Designing a minibinder against a bacterial cupin barrel

The surface this binder covers is part strand and part loop. The strands carry a cluster of aromatic and aliphatic side chains, while the neighbouring loops mix prolines with polar and charged residues. The target is a bacterial Cupin 2 conserved barrel domain-containing protein, and the binder is a helical chain of 86 residues ending in a short tail.

Target sequence: MKYTRVYADADGESHFEDVELELTPTDFAPPAPPLNLSPLTSASRFGFVSASPGWYGDWHPTPCRQIFFYLSGETEGEVSDGEVRRFGPGSVTLLEDTTGKGHRSRVVGDADVLLAVVQLED

Starting binder sequence: NDDDEEEEREIEELRLLYRVVSTYIRRNPKRVREREEELEGEFDFEELMRRMEEAERKGVENMSKEERRELMRLAREFMKLFMIPF

Structure prediction before any mutation:
Amino acid sequence: MKYTRVYADADGESHFEDVELELTPTDFAPPAPPLNLSPLTSASRFGFVSASPGWYGDWHPTPCRQIFFYLSGETEGEVSDGEVRRFGPGSVTLLEDTTGKGHRSRVVGDADVLLAVVQLED
Amino acid sequence: NDDDEEEEREIEELRLLYRVVSTYIRRNPKRVREREEELEGEFDFEELMRRMEEAERKGVENMSKEERRELMRLAREFMKLFMIPF
């Protein structure tokens, strides 16, 4: 599977990166047949976020490493290198720009955005 | 040169952090006081706010490199304690 990573380089510029995550056969719950599993990642808290059409988040870094799962609606995110991407249902984004110029985002379209958010341990 | 560019980046980053932190405290004063009481002085939010206001008043560019970096570290710690960002 694929997800988008947001990170800051040594100069404080933020960037998008496409990441490929391998899922490998694993006996997770015998006697059930194997499932295809990624490595598990330690997390601290999770929650849900909603934002209405017209919502705009001006430039900011992420306070901590966190991963967003888009459930409904769409956003447009911009990183400081000038790249812009749209995210919608099924998008997975890992925010790791904890320093530097950060990113900005907005709800696009006429539907509310709904995200699941999982905060990761350092 | 490279040192001048690094200093400019740090100055702009601290200005960004000041806007983020000061906006949060202005919008959530009760939440900040409650959290300060819960932490029993583990993190002095009043001192952070005073230092950030002083830095803005005097100009971030007039701080020493060491002072800017320490204040940036404290501002990021504040964000980790309070914010669930987007």
């Amino acid at each position: 599977m694929k997800y988008t990573r947001v990170y800051a380089d040594a100069d404080g510029e933020s960037h998008f990166e496409d990441v490929e995550l391998e899922l490998t056969p694993t006996d997770f719950a015998p006697p059930a047949p194997p499932l295809n599993l990624s490595p598990l990642t330690s997390a601290s808290r999770f929650g849900f976020v909603s934002a209405s059409p017209g919502w705009y988040g001006d430039w900011h870094p992420t306070p901590c490493r966190q991963i967003f799962f888009y459930l409904s609606g769409e956003t447009e995110g911009e990183v400081s290198d000038g790249e812009v991407r749209r995210f919608g249902p099924g998008s997975v984004t890992l925010l790791e720009d904890t320093t530097g110029k950060g990113h900005r985002s907005r709800v696009v379209g006429d539907a509310d955005v709904l995200l699941a958010v999982v905060q990761l341990e350092d | 040169n490279d040192d001048d560019e690094e200093e400019e980046r740090e100055i702009e980053e601290l200005r960004l952090l000041y806007r983020v932190v000061s906006t949060y405290i202005r919008r959530n004063p009760k939440r900040v006081r409650e959290r300060e009481e819960e932490l029993e002085g583990e993190f002095d939010f009043e001192e952070l706010m005073r230092r950030m206001e002083e830095a803005e008043r005097k100009g971030v560019e007039n701080m020493s490199k060491e002072e800017r970096r320490e204040l940036m570290r404290l501002a990021r710690e504040f964000m980790k304690l309070f914010m669930i960002p987007f």

All structures and outcomes here are computed predictions, and none has been measured. Each design is compared with the reference, meaning the best binder so far, initially the starting sequence. Mutations are always in the binder, and are carried forward only when a design becomes the reference.

The first design changes leucine 16 to valine, proline 85 to tyrosine and phenylalanine 86 to tyrosine. Leu16, in the first helix, rests on target Lys101. In the tail, Pro85 meets target Pro63 and makes a backbone hydrogen bond to Gln66, while Phe86 sits among target Val49, Trp55, Phe68 and Leu115. Predicted affinity stands below that of the reference. No reliable binding pose emerges, and the three effects cannot be separated.

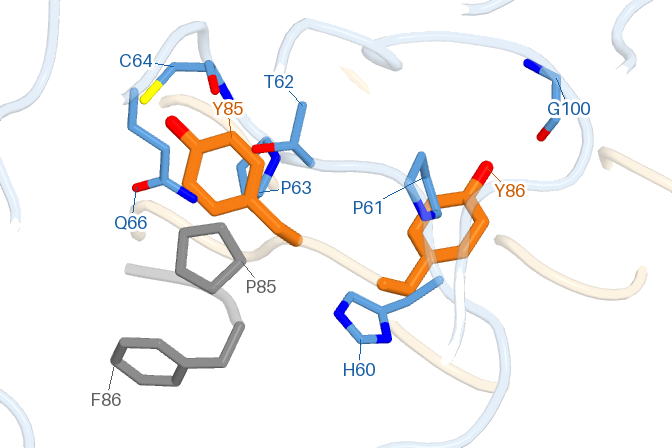
Tyrosines 85 and 86 are overlaid on the reference pose near target His60, Pro63 and Gln66, with old side chains gray, new ones orange and target residues blue. These views use one predicted model apiece and draw its polar contacts as dashes; the text counts only contacts that most of the models share.

Next come valine 20 to tyrosine, isoleucine 84 to asparagine and proline 85 to tyrosine. Val20 grazes target His60, Ile84 grazes target Gln119, and Pro85 lies on target Pro63. The variant is thought to be less able to bind. Its placement is uncertain; the larger rings may be hard to accommodate.

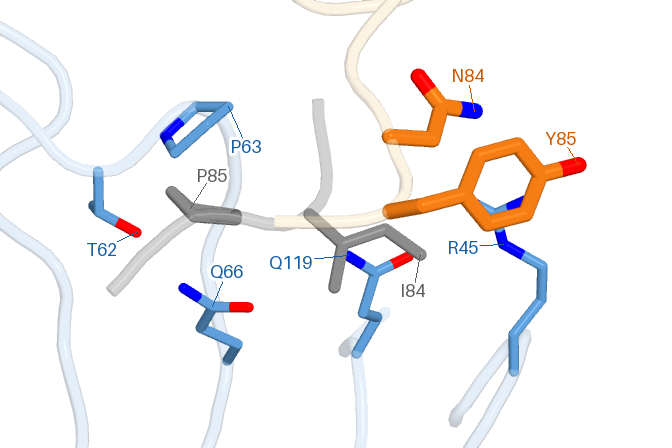
Asparagine 84 and tyrosine 85 are overlaid on the reference pose near target Pro63, Gln66 and Gln119.

Leucine 16 to isoleucine alters only the side chain resting on target Lys101. Modelled contact with the target should strengthen, and this design becomes the reference. Ile16 keeps Lys101 and also reaches target Trp59. Binder Glu12 gains a salt bridge to Lys101 and binder Leu17 meets target Pro61, although binder Glu13 loses its hydrogen bond to the backbone of target Gly100. Isoleucine's shape probably seats the helix better against these loops.

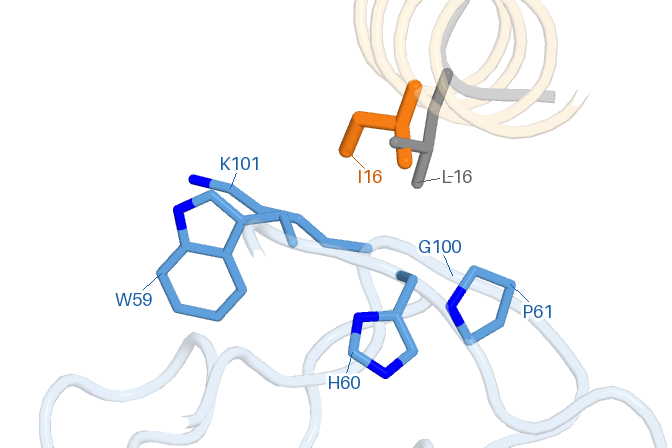
Leucine 16 to isoleucine is shown with target Trp59, Pro61 and Lys101.

Phenylalanine 86 to isoleucine replaces a ring that now touches target Val49, Ala51, Trp55, Phe68, Thr75 and Leu115, with backbone hydrogen bonds to target His60 and Ser105. Computed affinity falls below that of the reference. Ile86 keeps only Trp55 and Leu115 and loses both bonds, though binder Glu13 regains its bond. The smaller side chain seems to fill this pocket less well here.

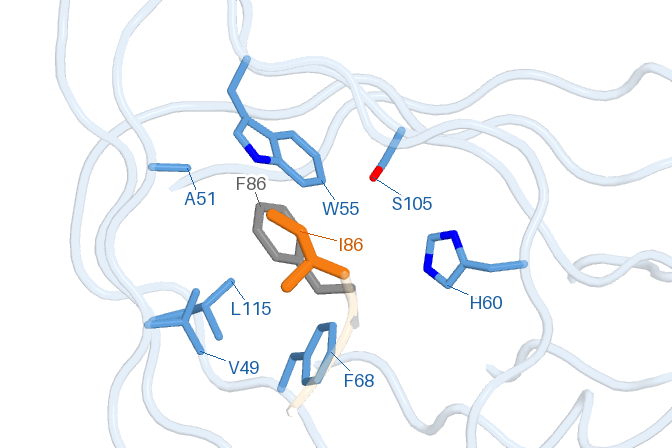
Phenylalanine 86 to isoleucine is shown among target Trp55, Phe68 and Leu115.

Another design combines glutamate 54 to isoleucine, isoleucine 84 to valine and phenylalanine 86 to isoleucine. Glu54, in the third helix, has no lasting target contact, Ile84 leans on target Val117, and Phe86 fills the pocket. These mutations are expected to leave the binder less able to bind. Ile54 stays off the target, Val84 merely brushes target Gln119, and Ile86 just reaches target Val49, suggesting a loosened tail.

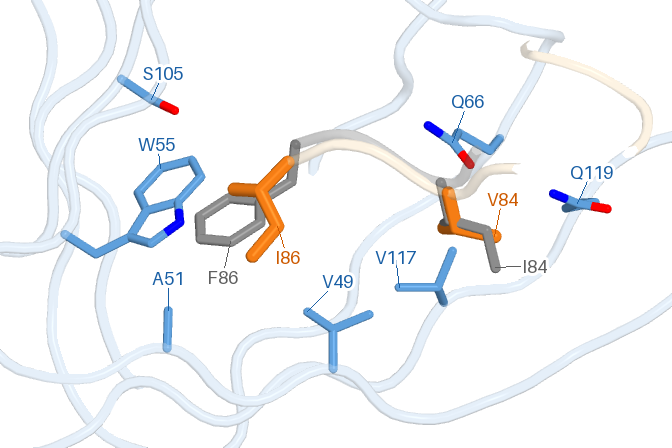
The new valine 84 and isoleucine 86 appear with target Val49, Val117 and Gln119.

Lysine 80 to valine changes a fourth-helix residue in light contact with target Pro63 and Asp122. Binding is predicted to weaken, and no dependable pose is found. Lys80 forms a salt bridge with Asp122 in the starting design, so its charge may matter; valine also tends to suit helices less well.

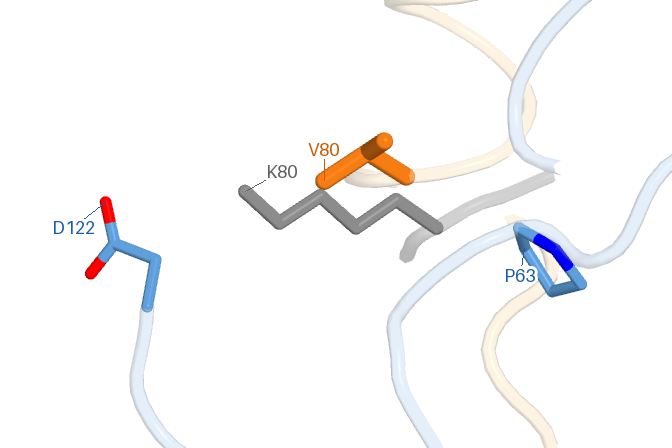
Lysine 80 to valine is shown beside target Pro63 and Asp122.

Now consider arginine 9 to asparagine, arginine 19 to tyrosine and proline 85 to lysine. The arginines hydrogen-bond to the target backbone at Asp11 and Trp59 respectively, and Pro85 lies against target His60 and Pro63. Predicted affinity stands far below that of the reference. The pose is unresolved, but removing both arginines plausibly loosens the first helix from the target.

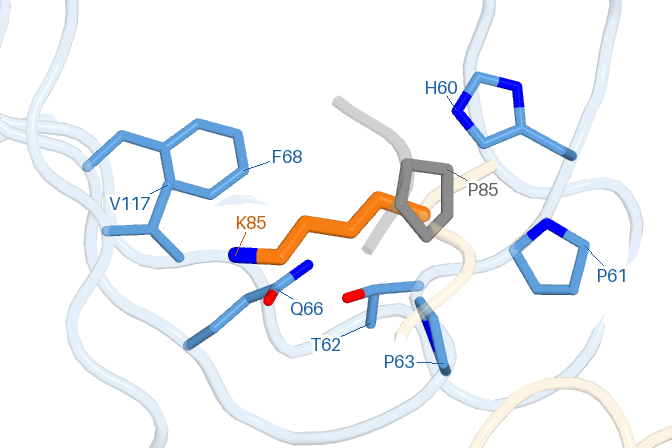
Proline 85 to lysine is overlaid on the reference pose near target His60, Pro63 and Gln66.

Isoleucine 84 to valine and phenylalanine 86 to isoleucine return as a pair, replacing the residues that touch target Val117 and fill the pocket. The binder is thought to become much less able to bind, and cannot be placed reliably. Reduced tail packing may contribute, but the contacts do not explain why the loss is larger without the mutation at position 54.

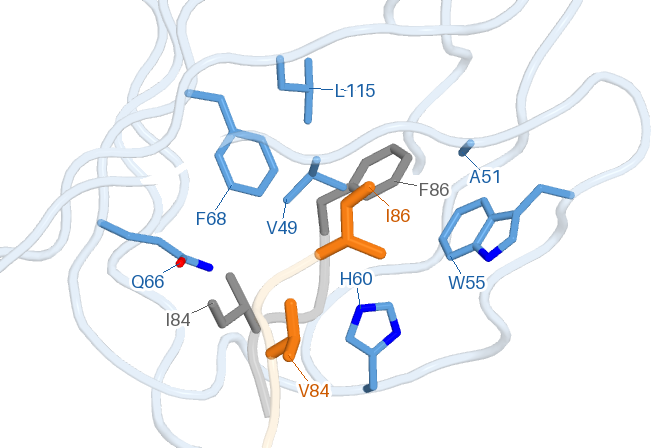
The new valine 84 and isoleucine 86 appear with target Val49, Trp55 and Phe68.

The next pair is isoleucine 16 to valine and phenylalanine 86 to aspartate. Ile16 spans target Trp59 and Lys101, and Phe86 occupies the pocket. Modelled contact with the target should weaken sharply. No clear pose results. Burying a carboxylate among hydrophobic residues is probably costly, and valine offers the loops less surface.

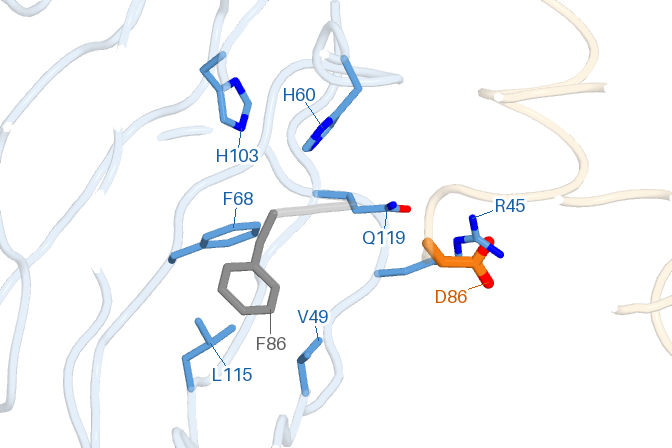
Phenylalanine 86 to aspartate is overlaid on the reference pose near target Val49, Phe68 and Leu115.

Proline 85 to valine and phenylalanine 86 to tryptophan alter the residues whose backbones bond to target Gln66, His60 and Ser105. Computed affinity lies below that of the reference. Val85 still touches target His60 and Pro63, and Trp86 extends to target Val107 and Val113, but the bonds to Gln66 and Ser105 disappear. The larger ring may displace the tail's backbone.

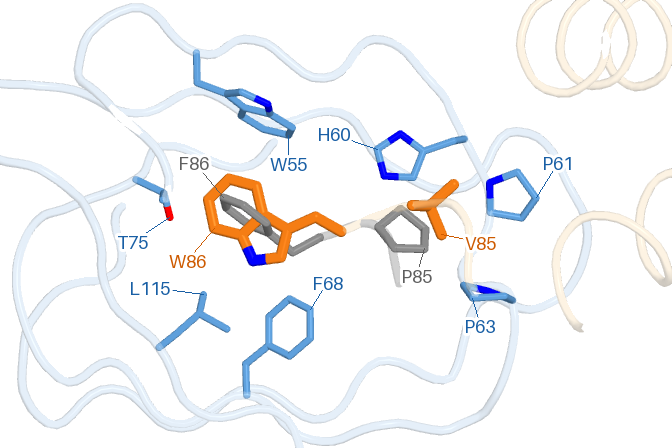
The new valine 85 and tryptophan 86 appear with target Trp55, His60, Pro63 and Phe68.

The following design changes glutamate 10 to leucine, proline 85 to threonine and phenylalanine 86 to isoleucine. Glu10 has no persistent target partner, Pro85 lies on target His60 and Pro63, and Phe86 is in the pocket. The variant is predicted to be better able to bind, and becomes the reference. Leu10 stays off the target, and Thr85 preserves proline's contacts. Ile86 meets target Trp55, Phe68 and Leu115, keeping the backbone bonds to His60 and Ser105. Since Ile86 alone fares worse, its context evidently matters; perhaps threonine lets the tail adjust, though Leu10 may also contribute.

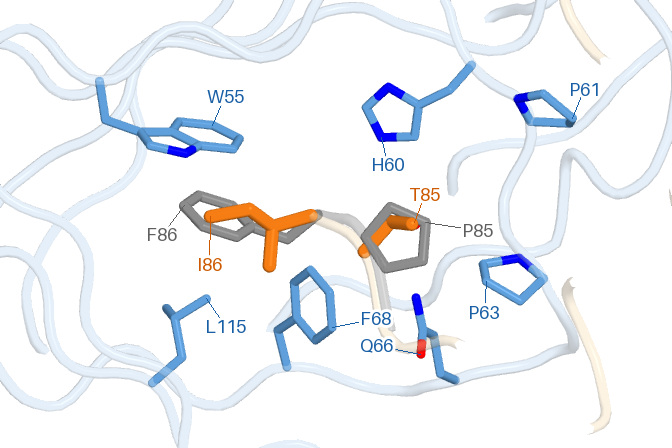
The new threonine 85 and isoleucine 86 appear with target Trp55, His60, Gln66 and Phe68.

Glutamate 13 to aspartate, arginine 76 to valine and threonine 85 to isoleucine come together. Glu13 touches target Gly100, Arg76 touches target Thr99, and Thr85 sits against target His60 and Pro63. Binding is expected to weaken greatly. With no trustworthy pose, a poorer reach from the helices to the Thr99 loop is only a possible cause.

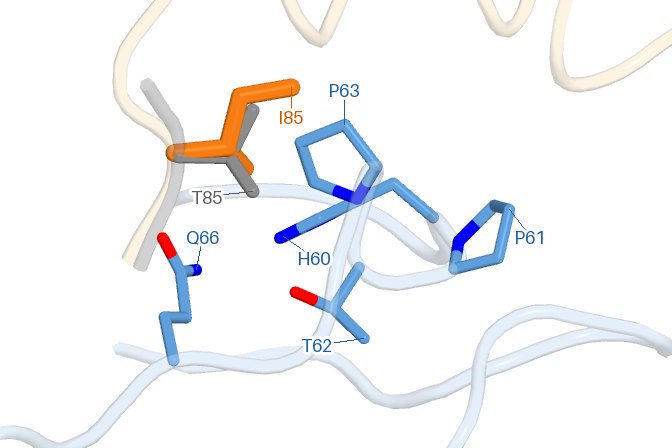
Threonine 85 to isoleucine is shown with target His60, Pro63 and Gln66.

Isoleucine 16 to valine is then paired with isoleucine 86 to tyrosine. Ile16 contacts target Trp59 and Lys101, and Ile86 contacts target Trp55, Phe68 and Leu115. Predicted affinity drops far below that of the reference, leaving the pose in doubt. Tyrosine's bulk and hydroxyl may suit the pocket poorly, but here, as in the first design, it comes with Val16.

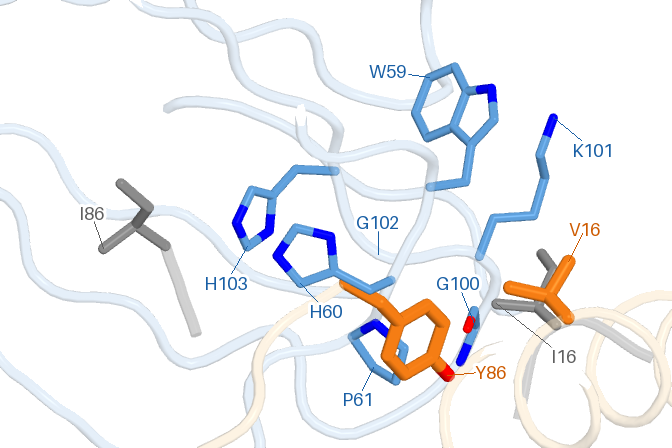
Valine 16 and tyrosine 86 are overlaid on the reference pose with target Trp59, His60 and Lys101.

Another design joins aspartate 4 to glutamate with threonine 85 to glycine. Asp4, early in the first helix, makes no regular contact with the target, while Thr85 rests on target His60 and Pro63 and bonds through its backbone to target Gln66. The binder is expected to be far less able to bind. Glu4 likewise finds no partner, and Gly85 only skims Pro63 and Gln66, without the hydrogen bond. Glycine has no side chain to pack and allows more backbone motion, which probably unsettles the tail.

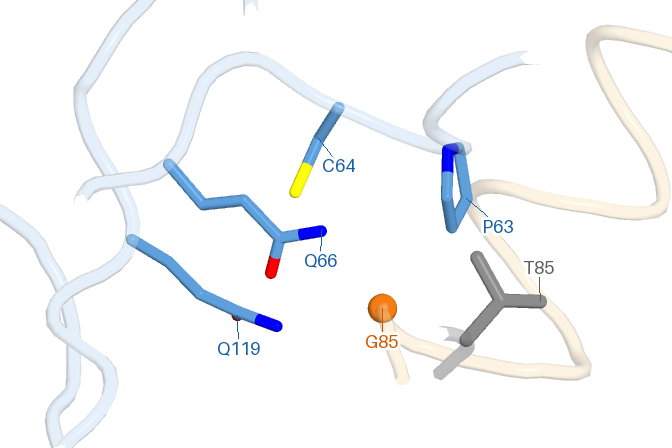
Threonine 85 to glycine is shown with target Pro63 and Gln66, the old binder overlaid on the new pose.

Next are arginine 19 to tryptophan, arginine 76 to leucine and isoleucine 86 to methionine. On the target, the old residues engage the Trp59 backbone, Thr99 and the pocket, respectively. Modelled contact with the target should weaken greatly. The variant finds no settled position, perhaps partly because hydrophobic replacements cannot reproduce arginine's long polar reach.

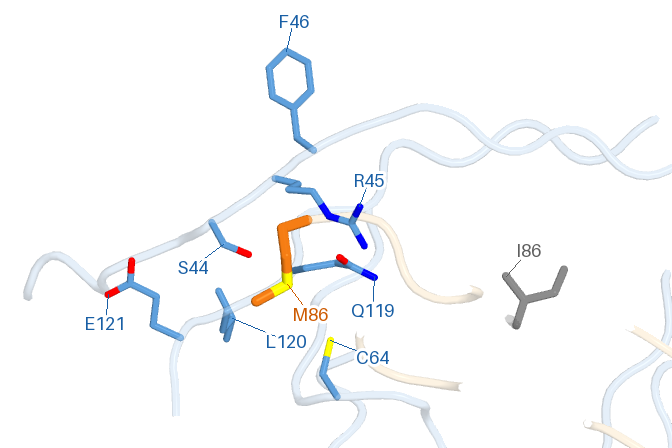
Isoleucine 86 to methionine is overlaid on the reference pose with target Arg45, Phe46 and Gln119.

Now take glutamate 12 to tyrosine, glutamate 13 to histidine and arginine 76 to alanine. Glu12 forms a salt bridge with target Lys101, Glu13 lies against target Gly100, and Arg76 meets target Thr99. Computed affinity stands far below that of the reference, and the binder's placement is uncertain. All three mutations face the same target loop, and tyrosine lacks the charge for a salt bridge, so a lost grip on that loop is a plausible cause.

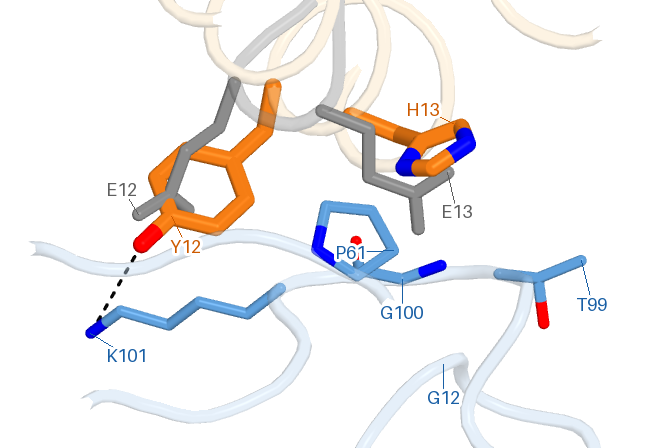
The new tyrosine 12 and histidine 13 appear with target Thr99, Gly100 and Lys101.

Arginine 33 to alanine is combined with isoleucine 84 to valine. Arg33, in the second helix, has no lasting target partner, and Ile84 lightly contacts target Val49, Gln66, Val117 and Gln119. The variant is predicted to be better able to bind, and becomes the reference. Ala33 stays off the target, while Val84 keeps the same light contacts and adds one with target Pro63. So small a change does not explain the gain, and neither mutation can be credited alone.

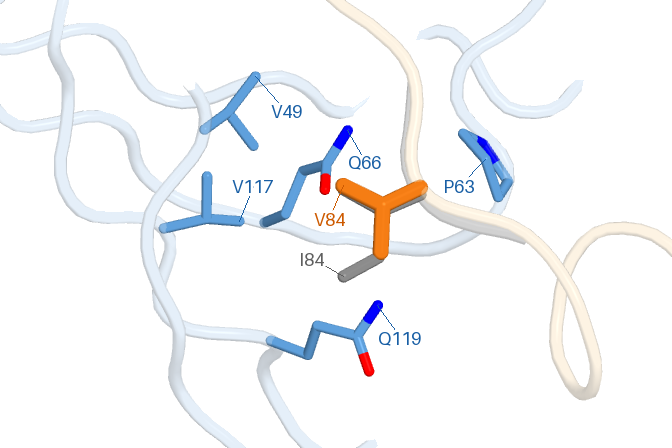
Isoleucine 84 to valine is shown with target Val49, Pro63, Gln66, Val117 and Gln119.

Arginine 19 to glycine comes with methionine 83 to leucine. Arg19 lies against target Asp58 and hydrogen-bonds to the backbone of target Trp59, while Met83, in the tail, brushes target Pro63 and Gln119. Binding is expected to weaken sharply. Leu83 keeps methionine's light contacts, but Gly19 loses hold of the target. Removing the arginine is the likelier cause, and glycine may also destabilize the helix.

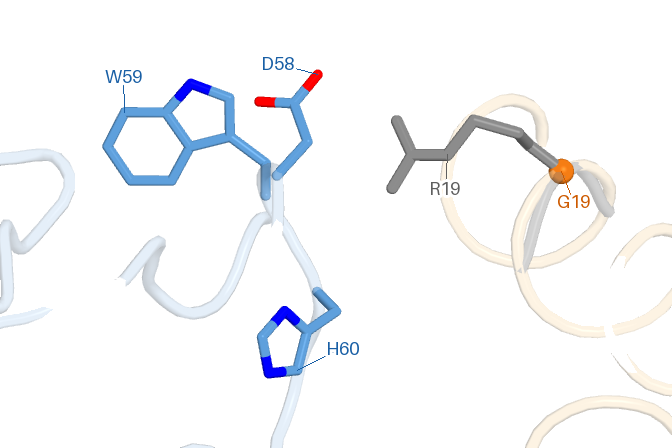
Arginine 19 to glycine is shown beside target Asp58, Trp59 and His60.

The best design overall carries glutamate 10 to leucine, leucine 16 to isoleucine, arginine 33 to alanine, isoleucine 84 to valine, proline 85 to threonine and phenylalanine 86 to isoleucine. It is predicted to bind far better than the starting design, and its interface is modelled with confidence.

Final binder sequence: NDDDEEEERLIEELRILYRVVSTYIRRNPKRVAEREEELEGEFDFEELMRRMEEAERKGVENMSKEERRELMRLAREFMKLFMVTI

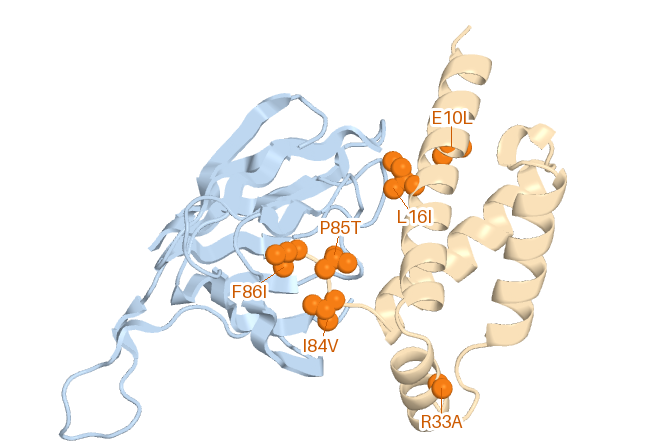
The whole final complex is shown with the target pale blue, the binder pale orange and the side chains that differ from the start as orange spheres.

Against this target, the predictions favor a binder whose tail enters the hydrophobic pocket while its helices hold the surrounding loops. Position 86 calls for a nonpolar side chain against target Trp55, Phe68 and Leu115, with its backbone bonded to target His60 and Ser105. Phenylalanine does this, as does isoleucine in the company of Thr85 and Leu10. At position 85, proline or threonine rests on target His60 and Pro63 and keeps the backbone bond to Gln66.

In the helices, the predictions favor isoleucine at 16, against target Trp59 and Lys101, arginine at 19 for the Trp59 backbone, and lysine at 80 for target Asp122. Binder Arg9, Glu13 and Arg76 bring long charged side chains to target Asp11, Gly100 and Thr99, while binder Leu17 and Met79 offer nonpolar surface to target Pro61. The predictions disfavor designs with aspartate, tyrosine, tryptophan or methionine at 86, with glycine or bulky residues at 85, with valine at 16, or with the charged residues facing the loops replaced, though most of these mutations appear only in combination.